A binder to Spx, a regulatory protein from Lactococcus, must displace water from a surface of helices and loops where hydrocarbon, charged side chains and backbone polar groups lie close together. Burying hydrocarbon is generally favorable, whereas burying a polar group without a partner is costly.

Target sequence: MLKIYTISSNQETKEAERWLYAHKVKFIEVDLLKELVSTEEILRIVSLTEHGVEEIVETETRAYTRLNLNFKDLKLEDFMELLEENATLLKVPLMLDEKQLQIGFDEDKMQRFLEKPSKKVTDLEQQEMHTG

Starting nanobody sequence: QWQLVESGGGLVQAGGSLRLSCTASGFTFDDYRMGWYRQTAGNEREWVAFIILSEFTNYADSVKGRFTISRDNAKNTVYLQMNSLKPEDTAVYYCAAEDVFNPSETHWGQGTPVTVSS

Backbone model:
């Protein structure tokens, strides 16, 4: 079951939800201000990152600034505890199922949540291609 | 000075089993996402499975239900139990250590060849 993590109501989350609804993808919304995120769930998010855990951290918040993090000095268990205590450090919307992680609304990348293989050749290749 | 050493590869008939091991030295892999990849001649390495913190595992669809990844922290070793082997599982299997905090080049073992005969 796909989960979409959010902080309150925000426009990008609404865009992602509209896209999922339009493509008949079932999902559960989880508000990080109302629900705790389990250690298991945080580990799943971390384990599915493609370019390191910095990709899931929202650095433009006062919470991040006050923590003064240096990722090169952190141990994984300490980072996970930090996220459990400060779940609003996560970038939102954050979309997660059993095998896949998507951060933010991106129509091309979100094709990965569709049950049927996409007929479009471009799902992964367009993410790596830039045309001027 | 770090090192990853794979072992346990070999020749096995289809339907058989093998257990691969990968032992790390020169570092502890507490913060690493440990994984197995495989490669056939002329192709790119294909992800097979990973494990992080001894608790979270994930598998490629082609091996799910047949392969199990596990780790023994006391021995600094990660395992891949391969059951119900098929000829298409024939490849060189590589152990990898990926740092989830500092994305850099993945550290690779030397590879251990696995051949599954029909």

All structures and outcomes here are plausible but unverified predictions of a structural model, not measurements. Residues are numbered sequentially along each chain, and every substitution is in the binder. Each mutant is compared with the current lead, initially the starting nanobody.

## Mutant 1

D31E+I52L+L53S alters CDR1 and CDR2 of the starting design, whose placement is too uncertain to assign contacts. Predicted binding worsens, and the start remains the lead. The mutant is not reliably placed either, so contacts offer no explanation.

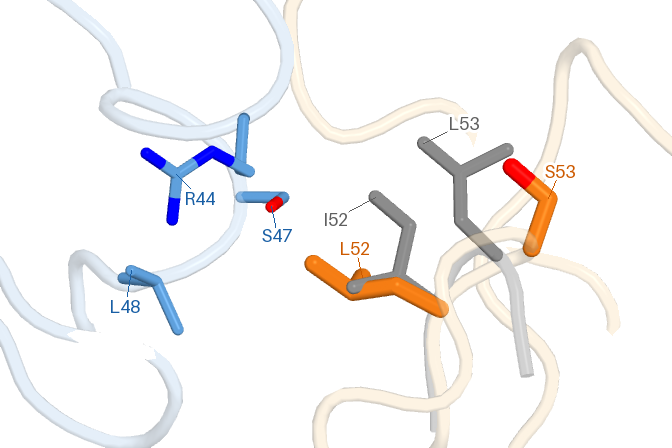
I52L+L53S overlaid near target R44, S47 and L48, with old side chains gray, new ones orange and target residues blue. Only one of the repeated predictions is pictured each time, with dashes for its possible hydrogen bonds; only those that persist from model to model count as bonds in the text.

## Mutant 2

D31W+L53M+E55R replaces two acids and a leucine in the same loops, again without known contacts. According to the model, it increases binding, and it becomes the current lead. W31 meets target K72, L76 and F79 and hydrogen-bonds to the L74 backbone. M53 lies against target L43, L76 and E77, and R55 against T39 and L43. Added hydrophobic burial and less negative charge may both help, but no substitution can be credited alone.

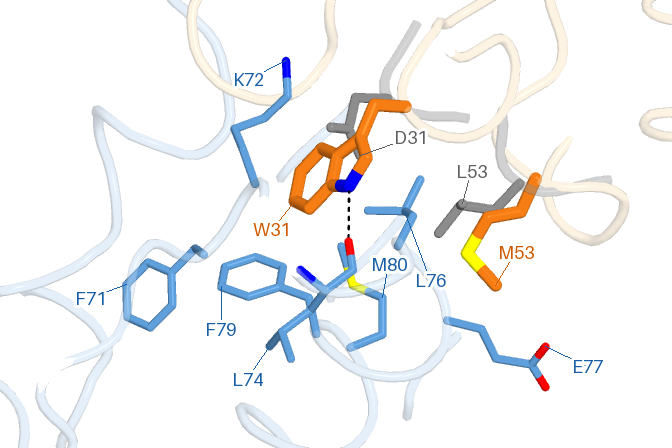
D31W+L53M overlaid near target K72, L74, L76, E77 and F79.

## Mutant 3

N58G removes a CDR2 side chain that only grazes target Q127. Basically, it pushes predicted binding sharply downward, and no dependable binding mode remains. So slight a contact cannot explain this; glycine may make the backbone too flexible.

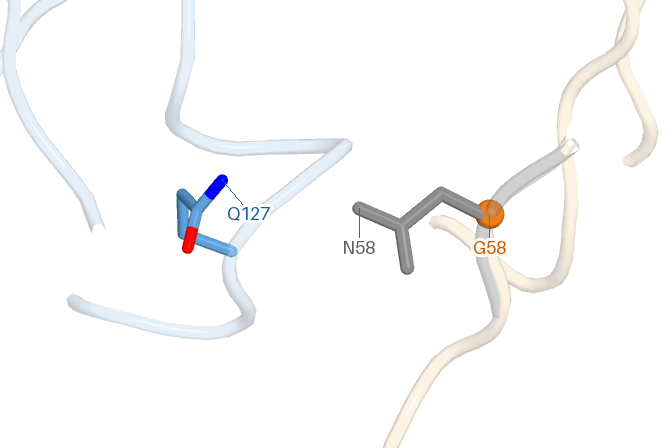
N58G overlaid near target Q127.

## Mutant 4

F56H+F101V replaces two phenylalanines. F56 in CDR2 covers target L43, R44 and S47, while F101 in CDR3 contacts target V53, E54, F71 and K72. Judged against the current lead, the pair confers greatly diminished predicted binding. Placement becomes uncertain, perhaps because histidine is more polar and valine covers less surface.

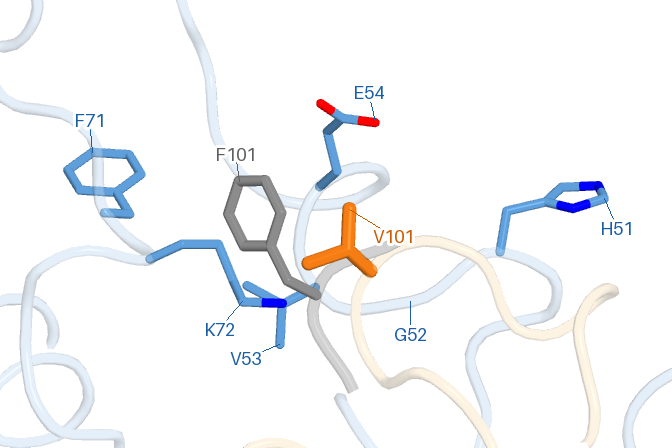
F101V overlaid near target V53, E54, F71 and K72.

## Mutant 5

F50T+I52F+M53V reshapes CDR2, where F50 touches target S47 and Q126, I52 touches S47, and M53 touches L43, L76 and E77. Modelled binding worsens markedly, leaving no credible complex. Shrinking two side chains and enlarging a third may spoil the fit against the target helices.

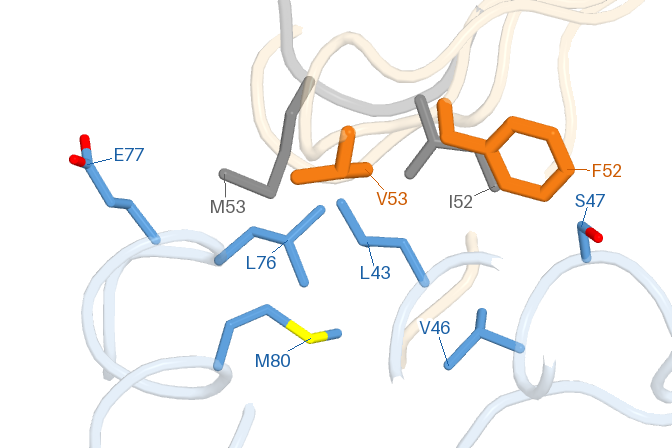
I52F+M53V overlaid near target L43, S47, L76 and E77.

## Mutant 6

P103Y replaces a CDR3 proline resting on target loop residues H51 and G52. The model predicts increased binding, and the substitution is carried forward. Y103 keeps both contacts and hydrogen-bonds to the target V46 backbone, while its own backbone bonds to that of H51. Unlike proline, tyrosine has a backbone NH, which may help the loops pair.

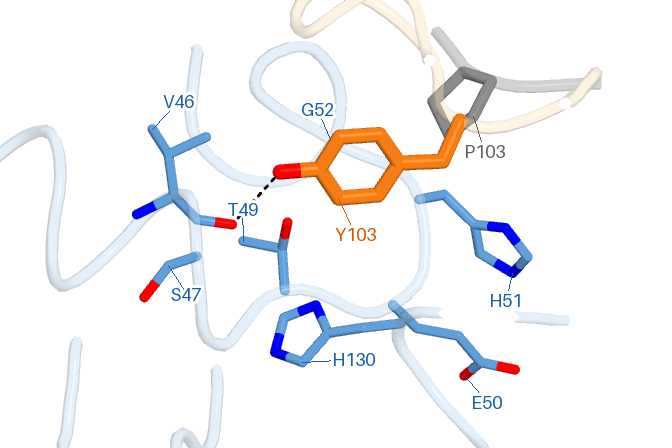
P103Y beside target V46, H51 and G52.

## Mutant 7

D30S+F56L changes CDR1 and CDR2. D30 contacts target K75 and bonds to the L76 backbone, and F56 covers target L43, R44 and S47. Basically, the pair pushes expected binding steeply downward. The binder has no clear position, which could reflect loss of the aspartate's hydrogen bond, the flat ring, or both.

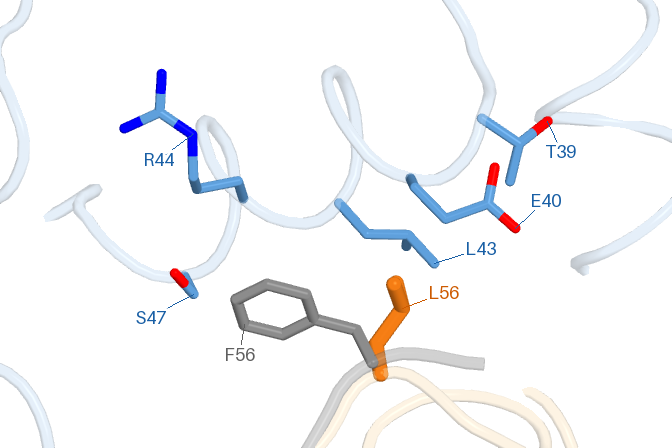
F56L overlaid near target L43, R44 and S47.

## Mutant 8

W31N+Y103F alters two aromatic residues. W31 now touches target F71, L76 and F79 and bonds to the L74 backbone, while Y103 bonds to the target backbone at V46 and H51. Judged against the current lead, the pair confers greatly improved predicted binding, and both substitutions are kept.

N31 hydrogen-bonds to the backbones of both target L74 and L76, plausibly because its amide can donate and accept. F103 trades the V46 hydrogen bond for packing against target V46 and E50, retaining the H51 bond. Elsewhere, M53 reaches target M80 and F101 reaches L74 and K75, although binder D30 and F101 lose their bonds to target L76 and V53, respectively. The gain may reflect a better overall fit and cannot be divided between the substitutions.

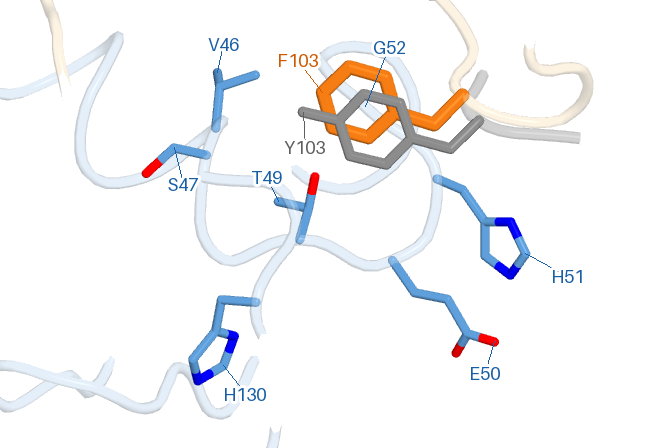
Y103F beside target V46, E50, H51 and G52.

## Mutant 9

R33Y replaces a CDR1 arginine in marginal contact with target S47. Computed binding worsens severely, and the mutant cannot be placed with confidence. The contacts do not explain the loss.

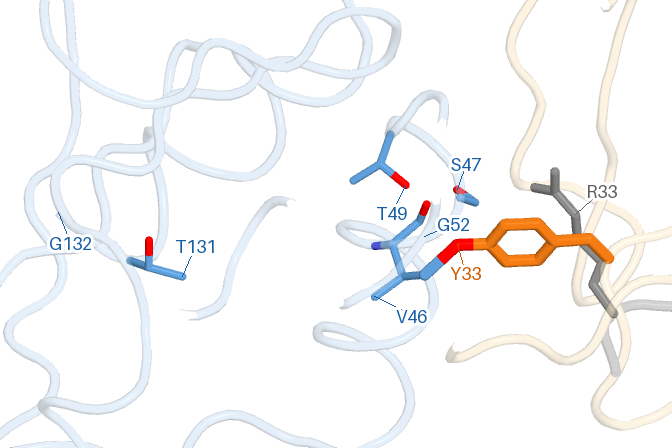
R33Y near target V46, S47 and T49.

## Mutant 10

I52L+R55N alters CDR2, where I52 now touches target L43, and R55 touches T39 and forms a salt bridge with E40. According to the model, binding decreases greatly, with no reliable arrangement remaining. Neutral asparagine cannot form the salt bridge, and leucine's different branching may also matter.

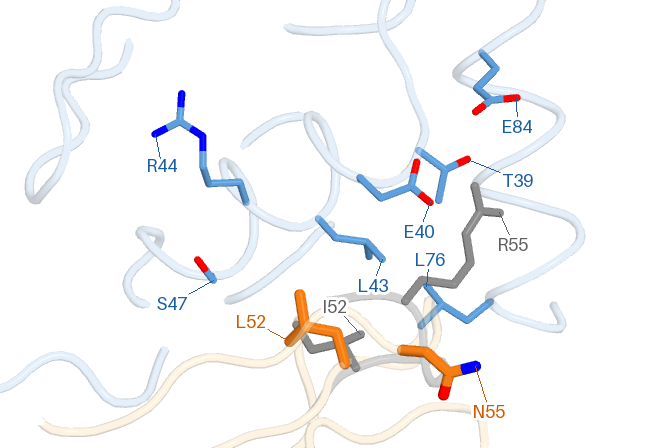
I52L+R55N overlaid near target T39, E40 and L43.

## Mutant 11

M53L+R55E+N58I restores two starting residues and replaces N58, which has no persistent contact. M53 touches target L43, L76, E77 and M80, and R55 pairs with target E40. Basically, the set pushes predicted binding downward, and the lead stands. L53 retains only target L76 and E77, E55 has no stable partner, and I58 grazes target S47. Reduced packing and the lost salt bridge are likely causes, despite a new contact between binder F56 and target E40.

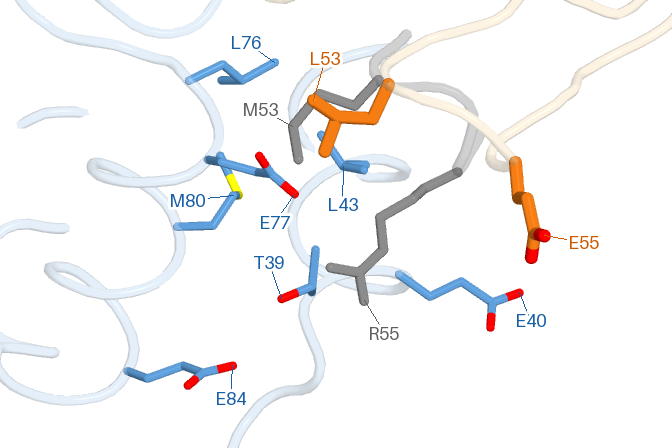
M53L+R55E near target E40, L43, L76, E77 and M80.

## Mutant 12

N31T replaces the CDR1 amide that bonds to the target backbone at L74 and L76. Judged against the current lead, it confers much weaker predicted binding. T31 touches target L76 but makes neither bond, and binder F101 loses its E54 bond and K75 contact. Threonine's shorter side chain probably cannot bridge the two backbone groups.

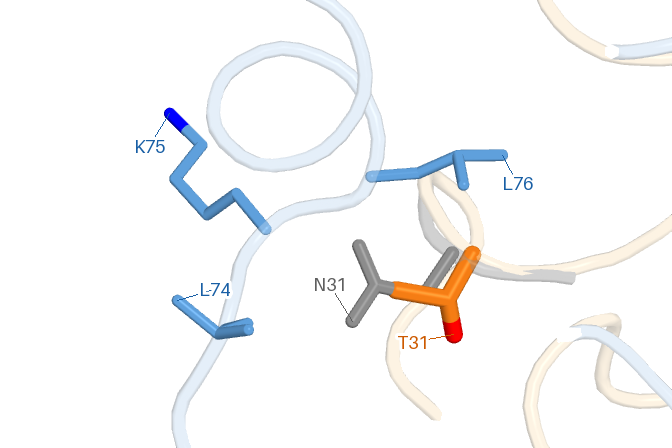
N31T beside target L74, K75 and L76.

## Mutant 13

N31I puts a hydrocarbon in place of the same amide, beside target L74, K75 and L76. Predicted binding worsens sharply, and the complex becomes ill-defined. Isoleucine's side chain cannot hydrogen-bond, which supports the inference that this position needs well-placed polar groups.

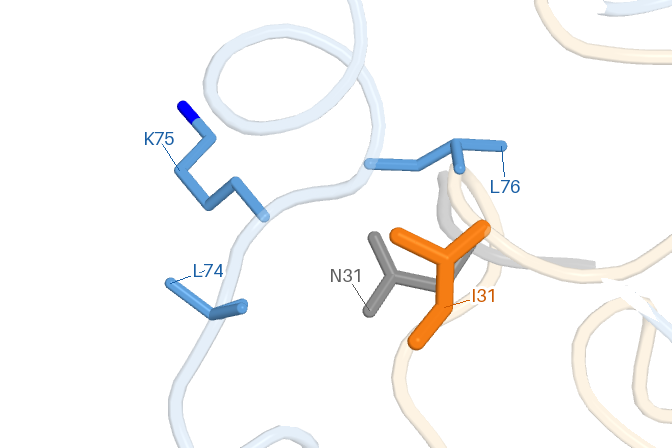
N31I overlaid near target L74, K75 and L76.

## Mutant 14

M53R introduces a charge where CDR2 meets target L43, L76, E77 and M80. According to the model, it strongly decreases binding, and no trustworthy placement emerges. Although E77 is acidic, the surroundings are mostly nonpolar, so burying arginine is probably costly.

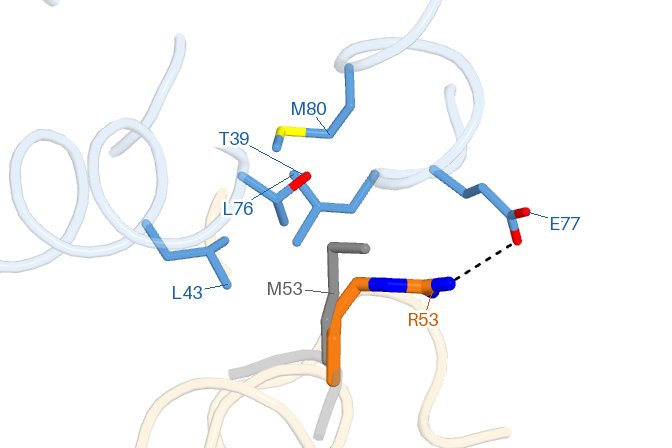
M53R near target L43, L76, E77 and M80.

## Mutant 15

R55P+N58F+F101V changes the partner of target E40, the unengaged N58, and F101, which now contacts target V53, F71, L74, K75, L76 and F79. Basically, the set pushes modelled binding far downward, leaving the interface unresolved. Both mutants containing F101V fare poorly, but neither isolates it, and the lost salt bridge or proline's rigidity could contribute here.

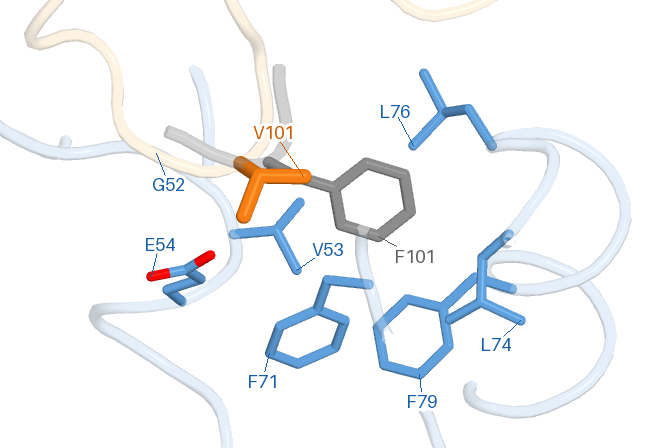
F101V overlaid near target V53, F71, L74, L76 and F79.

## Mutant 16

V100S replaces a CDR3 valine that touches target L76 and pairs with the V53 backbone. Judged against the current lead, it confers greatly diminished predicted binding. The binder shifts, S100 only brushes target L43 and V46, and binder N31 loses both hydrogen bonds. New contacts elsewhere apparently do not compensate, suggesting that valine helps seat the whole interface.

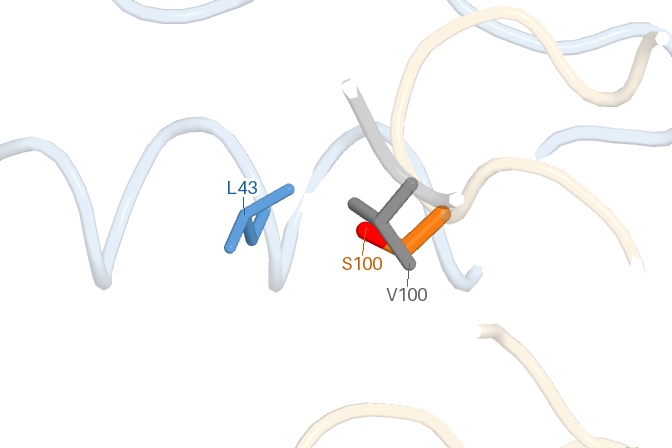
V100S overlaid near target L43.

## Final design and interface preferences

Mutant 8 is the best design overall. It carries D31N+L53M+E55R+P103F relative to the start, is predicted to bind far better, and has a confidently modelled interface.

Final sequence: QWQLVESGGGLVQAGGSLRLSCTASGFTFDNYRMGWYRQTAGNEREWVAFIIMSRFTNYADSVKGRFTISRDNAKNTVYLQMNSLKPEDTAVYYCAAEDVFNFSETHWGQGTPVTVSS

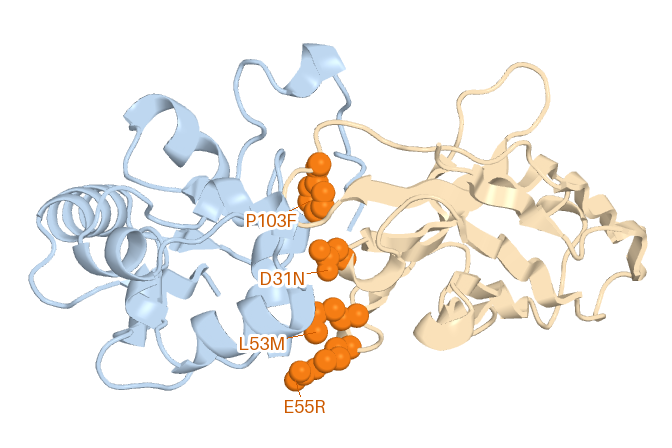
The final complex, with the target pale blue, the binder pale orange and side chains that differ from the start as orange spheres.

The predictions favor a binder that covers the nonpolar surface around target L43, L76 and F79 while hydrogen-bonding to nearby backbone. In CDR1, this means an amide at position 31 that bridges target L74 and L76. In CDR2, they favor flexible, uncharged M53, flanked by hydrophobic F50, I52 and F56, with positive R55 facing target E40. In CDR3, compact V100 and aromatic F101 and F103 combine packing with backbone bonds to target V53, E54 and H51. Support for positions 50, 52, 55, 56 and 101 comes only from contacts and combined substitutions.

The predictions disfavor threonine or isoleucine at 31, arginine at 53 and serine at 100. They also favor keeping binder R33 and N58, since little direct contact does not make a residue safe to replace.